Scientist: The target is a peptidoglycan recognition protein family domain-containing protein from Actinomycetes.

Target sequence: MNLITRAEWDAKKPSTGYTRLAATRGVKIHYTGGAVRADLPDAANHDHCVDLVQDIQRMHMAGGRGEKYIDLGYNMVCCPHGRTFMGRGPHALPAANGAGLNSGHYAVLALVGSSGLTEPNDDLLNALVDAIEYLREHGDAGREVKGHRDGYDTSCPGDPLYQWVRAGAKRP

Starting minibinder: QDEEEFEEYEEEYDRVMEKLNKKFKEFQKELRAEGLDKLAYIVKKIFNRYLNDLEKAFLSKLA

In silico complex, binder last:
Amino acid sequence: MNLITRAEWDAKKPSTGYTRLAATRGVKIHYTGGAVRADLPDAANHDHCVDLVQDIQRMHMAGGRGEKYIDLGYNMVCCPHGRTFMGRGPHALPAANGAGLNSGHYAVLALVGSSGLTEPNDDLLNALVDAIEYLREHGDAGREVKGHRDGYDTSCPGDPLYQWVRAGAKRP
Amino acid sequence: QDEEEFEEYEEEYDRVMEKLNKKFKEFQKELRAEGLDKLAYIVKKIFNRYLNDLEKAFLSKLA
């Protein structure tokens, strides 16, 4: 796993301590709900992935989803360069799955969007499998791998990424 | 004892929450169709906060 620590992406500290999860039934896969630049996968553009993760954390903590989150809403974030960003990490309640629906599954964000870059590449899929394996090993996640839409009325994580989830979320 | 009891409710908890979110979204649509868009938004924020607080309360009883 190509891990980027919270210190490495200059994460803000959570505003208070996380609610602890002893285990989950699995993981739910998310995308960004907006445009992601189509050239993000270019090797020279990894700094834009770091900027995007920082921007999402800032938006979540500022109340951009309605209520102020204590931190980025995801346990981990995966980029098209095959790297995995530490979010809330293992054993922490996420915020992204839907009101009241966060204790059953960790939340993992894929850096693809509803427009621009919409298709996951193999590097992104490998990073997602790495994140799932990490959360199983270190967070006691169960075997379920679902999309955000599997328990909430949303188009997230987008049709291309959701097809991969339904096919069994296998390493390419 | 209480831990064992709450374990058997974990699957049903998610089903109830999914149903609540669906019913509430239907209600928000009704409010917007009546021209009450600002109220629908405020009610959405309050409902989401309440469900998230309820989830934390359930987790504290499972610990």

Colleague: All structures and effects here come from computation, not from experiment.

Scientist: Do the binder substitutions E10Q and Y41F make the association less stable?

Colleague: No, it is predicted to become more stable. E10 only grazes the target's R25, whereas the neutral amide of Q10 hydrogen-bonds to R25 and the S103 backbone and lies against G104. Binder E11 also gains a salt bridge to R25, while F41 loses the tyrosine's faint contact with target G66. Position 10 looks the likelier contributor, though neither substitution is isolated. This variant becomes the reference.

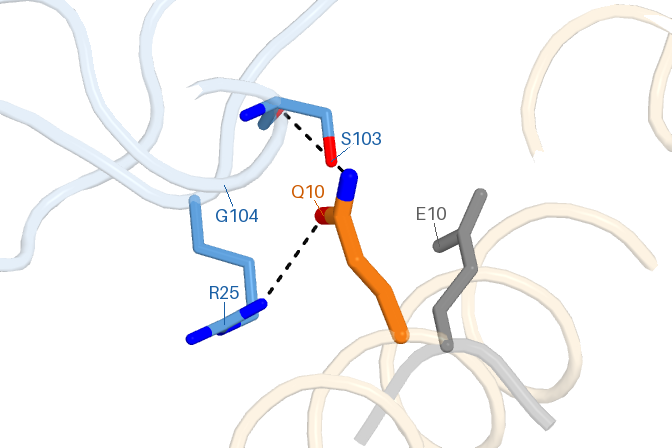
E10Q beside target R25, S103 and G104, with the old side chain gray, the new one orange and target residues blue. Throughout, dashed lines are the polar contacts of just the one model drawn; the text counts only contacts that most of the models share.

Scientist: Is Q10W with N52M neutral for binding?

Colleague: No, it's predicted to be detrimental. Tryptophan rests on target A23, T24 and R25 but loses the glutamine's hydrogen bonds. Methionine reaches target E67 and A99 but cannot keep the asparagine's bond to the G100 backbone. Greasy contact apparently fails to repay the polar losses.

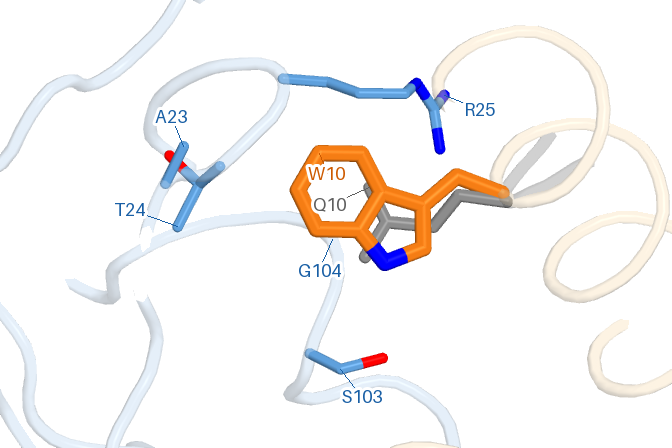
Q10W with target A23, T24, R25, S103 and G104.

Scientist: Do E8R, K38E and N48D improve affinity?

Colleague: Yes, predicted affinity improves. K38 has no lasting contact, but E38 forms a salt bridge with target R65, and binder F41 now leans on that arginine too. Position 8 stays off the interface, and D48 sits against target A99 as the asparagine does. The new charge pair is a plausible cause, and all three substitutions enter the reference.

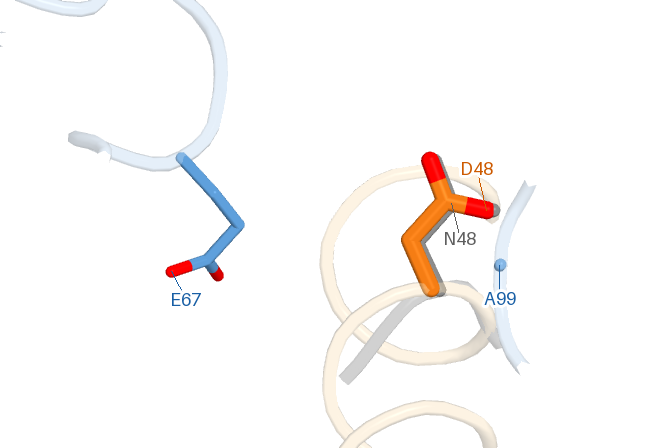
N48D with target E67 and A99.

Scientist: Do Y13R, M17Q and L51G destabilize the complex?

Colleague: Yes, it is modelled as less stable. R13 loses the tyrosine's hydrogen bond to the target's G100 backbone, and G51 has no side chain to cover target A99. Q17 adds a bond to the A99 backbone, but binder D48 and N52 stop nestling against that alanine. Glycine's tendency to loosen helices may contribute. The reference stands.

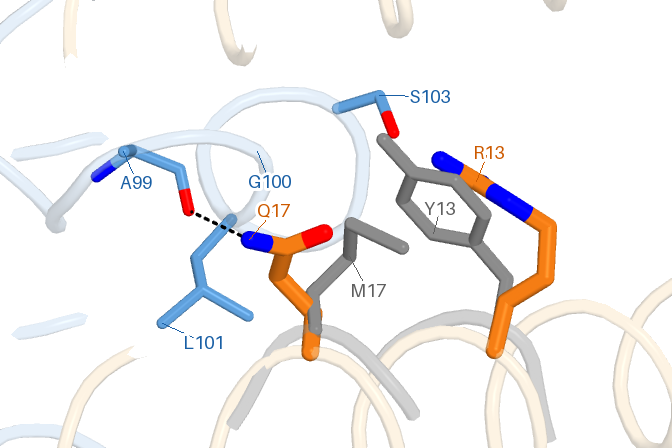
M17Q and Y13R with target A99, G100, L101 and S103.

Scientist: Is the pair Q10S and L51K neutral?

Colleague: Yes, about neutral in the prediction, so it isn't kept. Serine gives up the bond to target S103 but still hydrogen-bonds to R25. Lysine touches target A99 as leucine does, presumably through its hydrocarbon stem. Both positions seem to allow some variety.

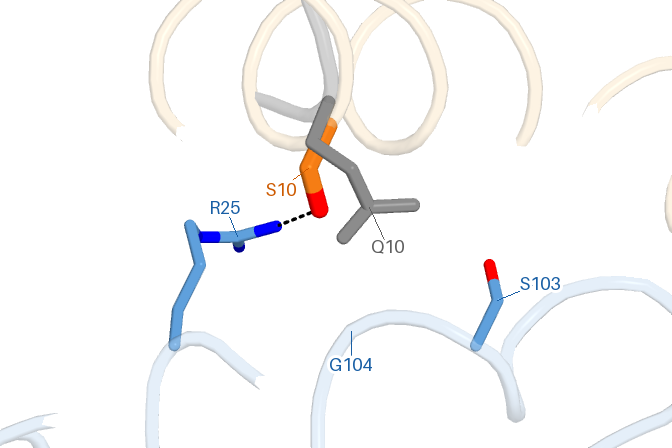
Q10S with target R25, S103 and G104.

Scientist: Does affinity rise with R49K and E55I?

Colleague: No, predicted affinity drops sharply. The binder's E55 hydrogen-bonds to the backbone of target N102 and S103 and to the S103 side chain. Isoleucine occupies much the same place but can make none of those bonds, probably leaving the loop's polar groups without partners. K49 also loses the arginine's salt bridge to target E67, so either could contribute.

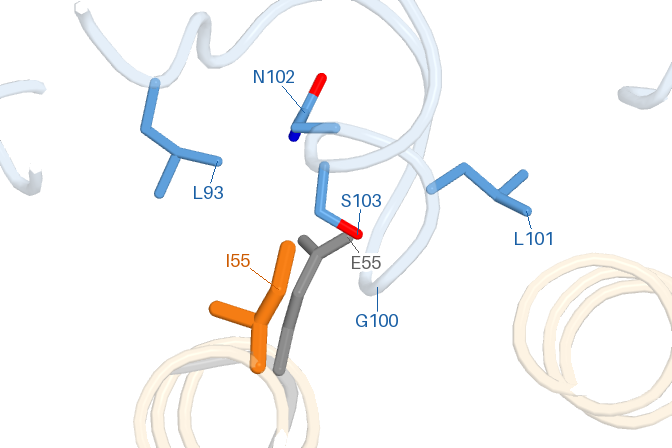
E55I with target L93, G100, L101, N102 and S103.

Scientist: Is the association less stable with Q10K and N52D?

Colleague: Yes, it is computed to be less stable. K10 merely touches target S103, forfeits the glutamine's hydrogen bonds and brings positive charge near target R25. D52 keeps a bond to the target's G100 backbone but loses contact with A99. Their shares can't be separated.

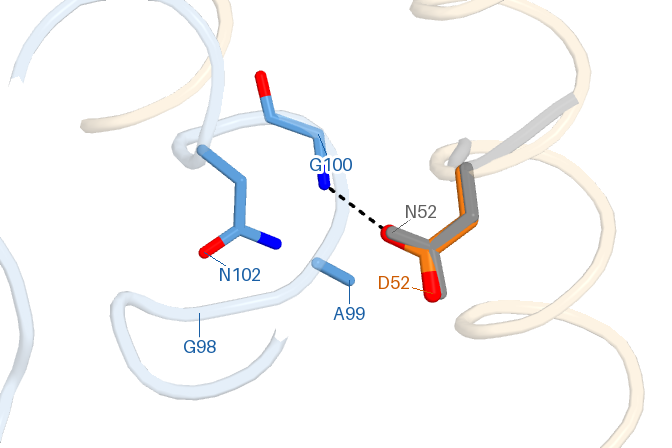
N52D with target G98, A99, G100 and N102.

Scientist: Are F41I, K45A and R49K neutral together?

Colleague: Yes, binding is predicted to be about the same, and the reference stays. Isoleucine takes over the phenylalanine's contact with target R65, and K45 has only glancing contacts to lose. K49 again gives up the salt bridge to target E67, though binder N52 picks up a hydrogen bond there. That tolerance points to E55I as the main cause of the earlier drop.

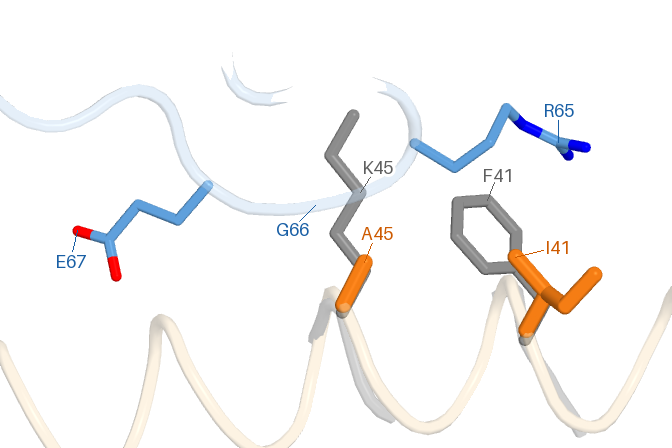
F41I and K45A with target R65, G66 and E67.

Scientist: Do E18Q, D48P and E55M give higher affinity?

Colleague: No, the modelled affinity falls steeply. M55 touches only target S103, with none of the glutamate's hydrogen bonds. Q18 keeps target G151 but loses L101, and P48 draws away from A99. Proline may also distort the second helix, which would fit binder E38 and F41 both losing target R65.

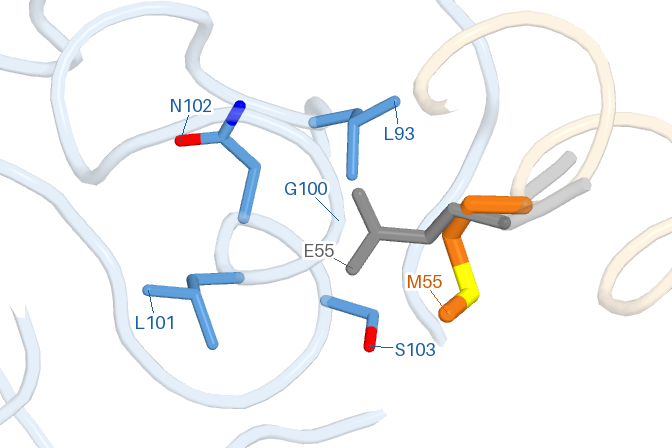
E55M with target L93, G100, L101, N102 and S103.

Scientist: Do E38Y, F41S and E55R lower the stability of the association?

Colleague: Yes, the predicted loss is large. No reliable bound arrangement emerges, so the new contacts are unknown. The variant removes the acid and the ring that engage target R65, and puts a hydrogen-bond donor where glutamate accepts bonds from the N102 and S103 backbone. Disturbing both sites is plausibly too much.

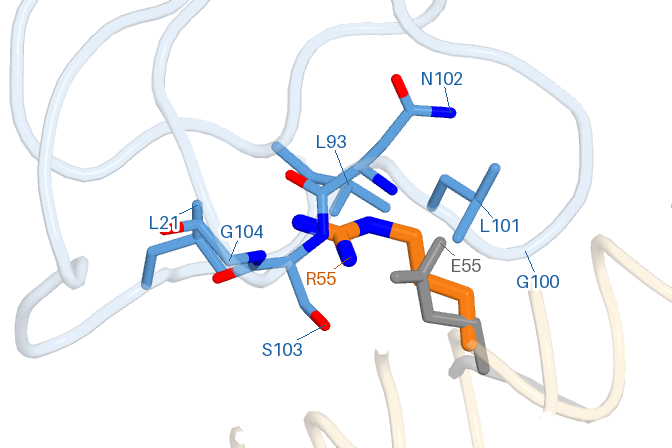
E55R laid onto the reference pose, with target L21, L93 and G100 through G104.

Scientist: Is K25H with L51A a neutral change?

Colleague: No, it's predicted to be beneficial. Histidine trades the lysine's salt bridge and backbone bond at target D153 for a hydrogen bond to its side chain. Alanine still touches target A99, and its smaller size may let the helices settle closer: binder Q10 gains close contact with target S103 and G104, and binder N21 with L101. Other contacts go, including Q10's bond to target R25, so the cause is uncertain. This is the new reference.

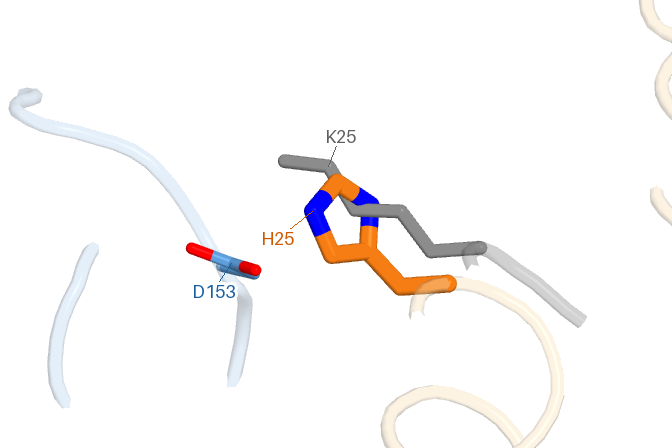
K25H with target D153.

Scientist: Is affinity improved by E38Y, F41I and A51G?

Colleague: No, it is expected to drop. Neither Y38 nor I41 holds target R65. Isoleucine manages that earlier with E38 present, so the salt bridge may support the neighboring contact. G51 only brushes target A99, and binder N52 loses its hold on both A99 and G100. Glycine may be a step too small.

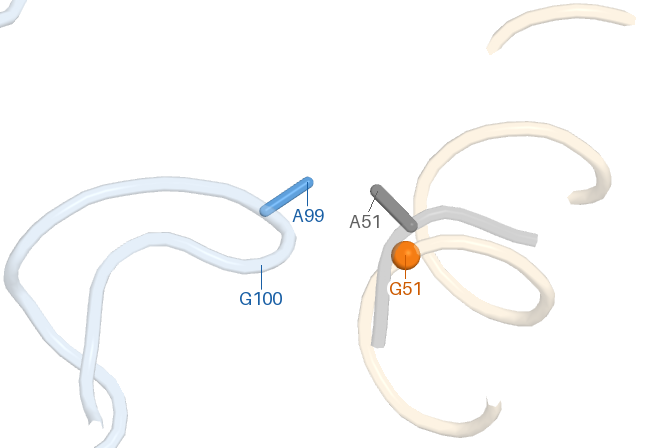
A51G with target A99 and G100.

Scientist: Do D48P, E55G and L59F make the complex less stable?

Colleague: Yes, far less stable by prediction, with no trustworthy placement of the binder. Glycine removes the glutamate's bonds to target N102 and S103, and both it and proline suit a helix poorly. Whether phenylalanine could fill the leucine's place against target L21 and S103 remains open.

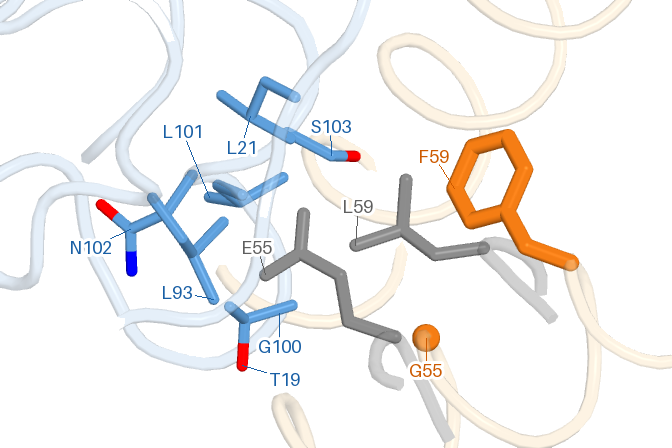
E55G and L59F laid onto the reference pose, with target T19, L21, L93 and G100 through S103.

Scientist: Are K45R and F58H neutral for binding?

Colleague: Yes, the prediction is essentially unchanged. Arginine preserves the lysine's hydrogen bond to the target's R65 backbone and adds contact with G66. Either ring at position 58 just skims target S103. Neither substitution is carried forward.

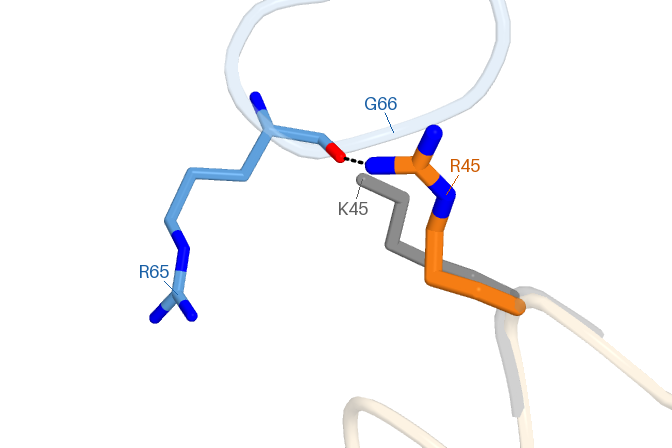
K45R with target R65 and G66.

Scientist: Do Y13Q, A51L and E55M raise affinity?

Colleague: No, computed affinity drops. Q13 loses the tyrosine's hold on target G100, while L51 touches A99 as alanine does. M55 lies along the target's N102 and S103 without hydrogen-bonding to them. The drop is milder than in the other E55M variant, perhaps because there is no proline and methionine keeps more contact.

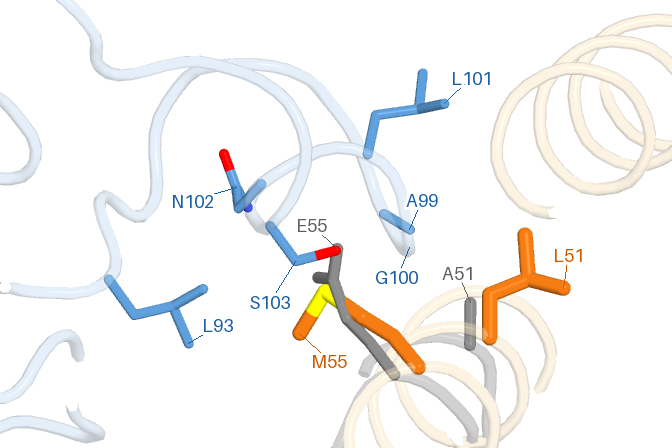
E55M and A51L with target L93 and A99 through S103.

Scientist: Does K19A with K45R weaken the association?

Colleague: No, predicted stability is about the same. Position 19 has no persistent contact either way, and R45 again bonds to the target's R65 backbone. Lysine and arginine look interchangeable there, and the reference is unchanged.

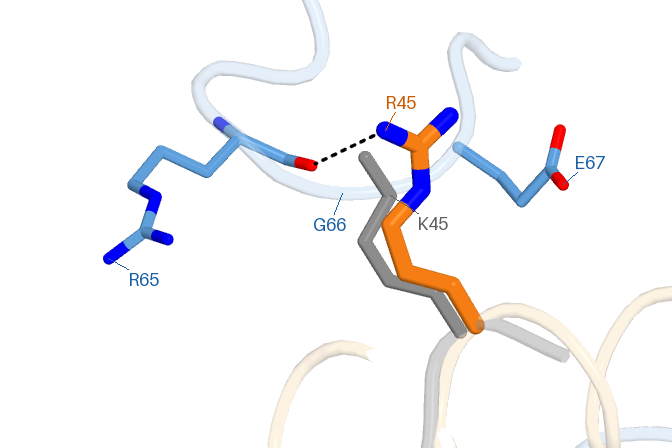
K45R with target R65, G66 and E67.

Scientist: Is F6P with Y13F neutral?

Colleague: Yes, neutral as modelled, so it isn't adopted. P6 loses contact with target A23, and F13, lacking a hydroxyl, loses the bond to the G100 backbone and most of its contact there. The contacts don't explain this tolerance, but that bond seems dispensable, so its loss alone probably doesn't account for the drops with Y13R and Y13Q.

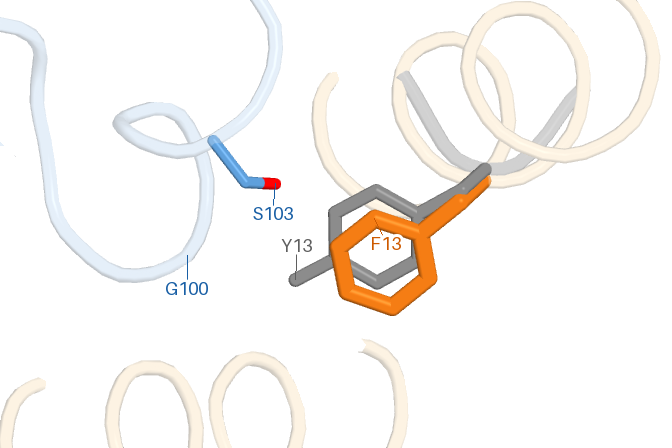
Y13F with target G100 and S103.

Scientist: Which design comes out best overall?

Colleague: The one carrying E8R, E10Q, K25H, K38E, Y41F, N48D and L51A. It has a confidently modelled interface and is predicted to bind far better than the start.

Final sequence: QDEEEFERYQEEYDRVMEKLNKKFHEFQKELRAEGLDELAFIVKKIFDRYANDLEKAFLSKLA

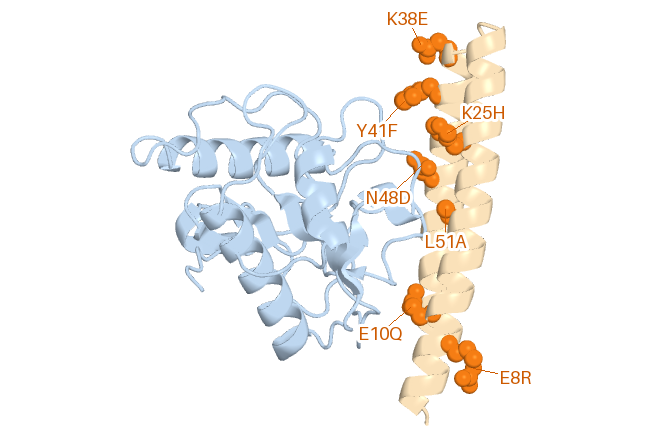
The final complex, with the target pale blue, the binder pale orange and side chains that differ from the start as orange spheres.

Scientist: What does this target want from a binder?

Colleague: Above all, the predictions favor polar partners for the target's loop from A99 to G104. Binder E55 is the clearest case: every variant replacing it fares worse, though always alongside other substitutions. Binder N21 and N52 bond to the same loop's backbone, and position 10 seems best as a neutral polar residue such as glutamine. Beside the loop, they favor alanine at 51, with larger residues tolerated, and an aromatic ring at 13.

Around that center, they favor complementary charges and compact contacts. Binder E11 and D14 meet target R25, binder E38 and a hydrophobic residue at 41 meet target R65, and binder H25 and K29 meet target D153. Binder L59 covers target L21, while positions 19, 45 and 58 appear permissive.

The predictions argue against trading the loop's hydrogen bonds for hydrophobic bulk and against removing the acid at 38. With less certainty, they also disfavor a positive charge at 10, and glycine or proline within the second helix.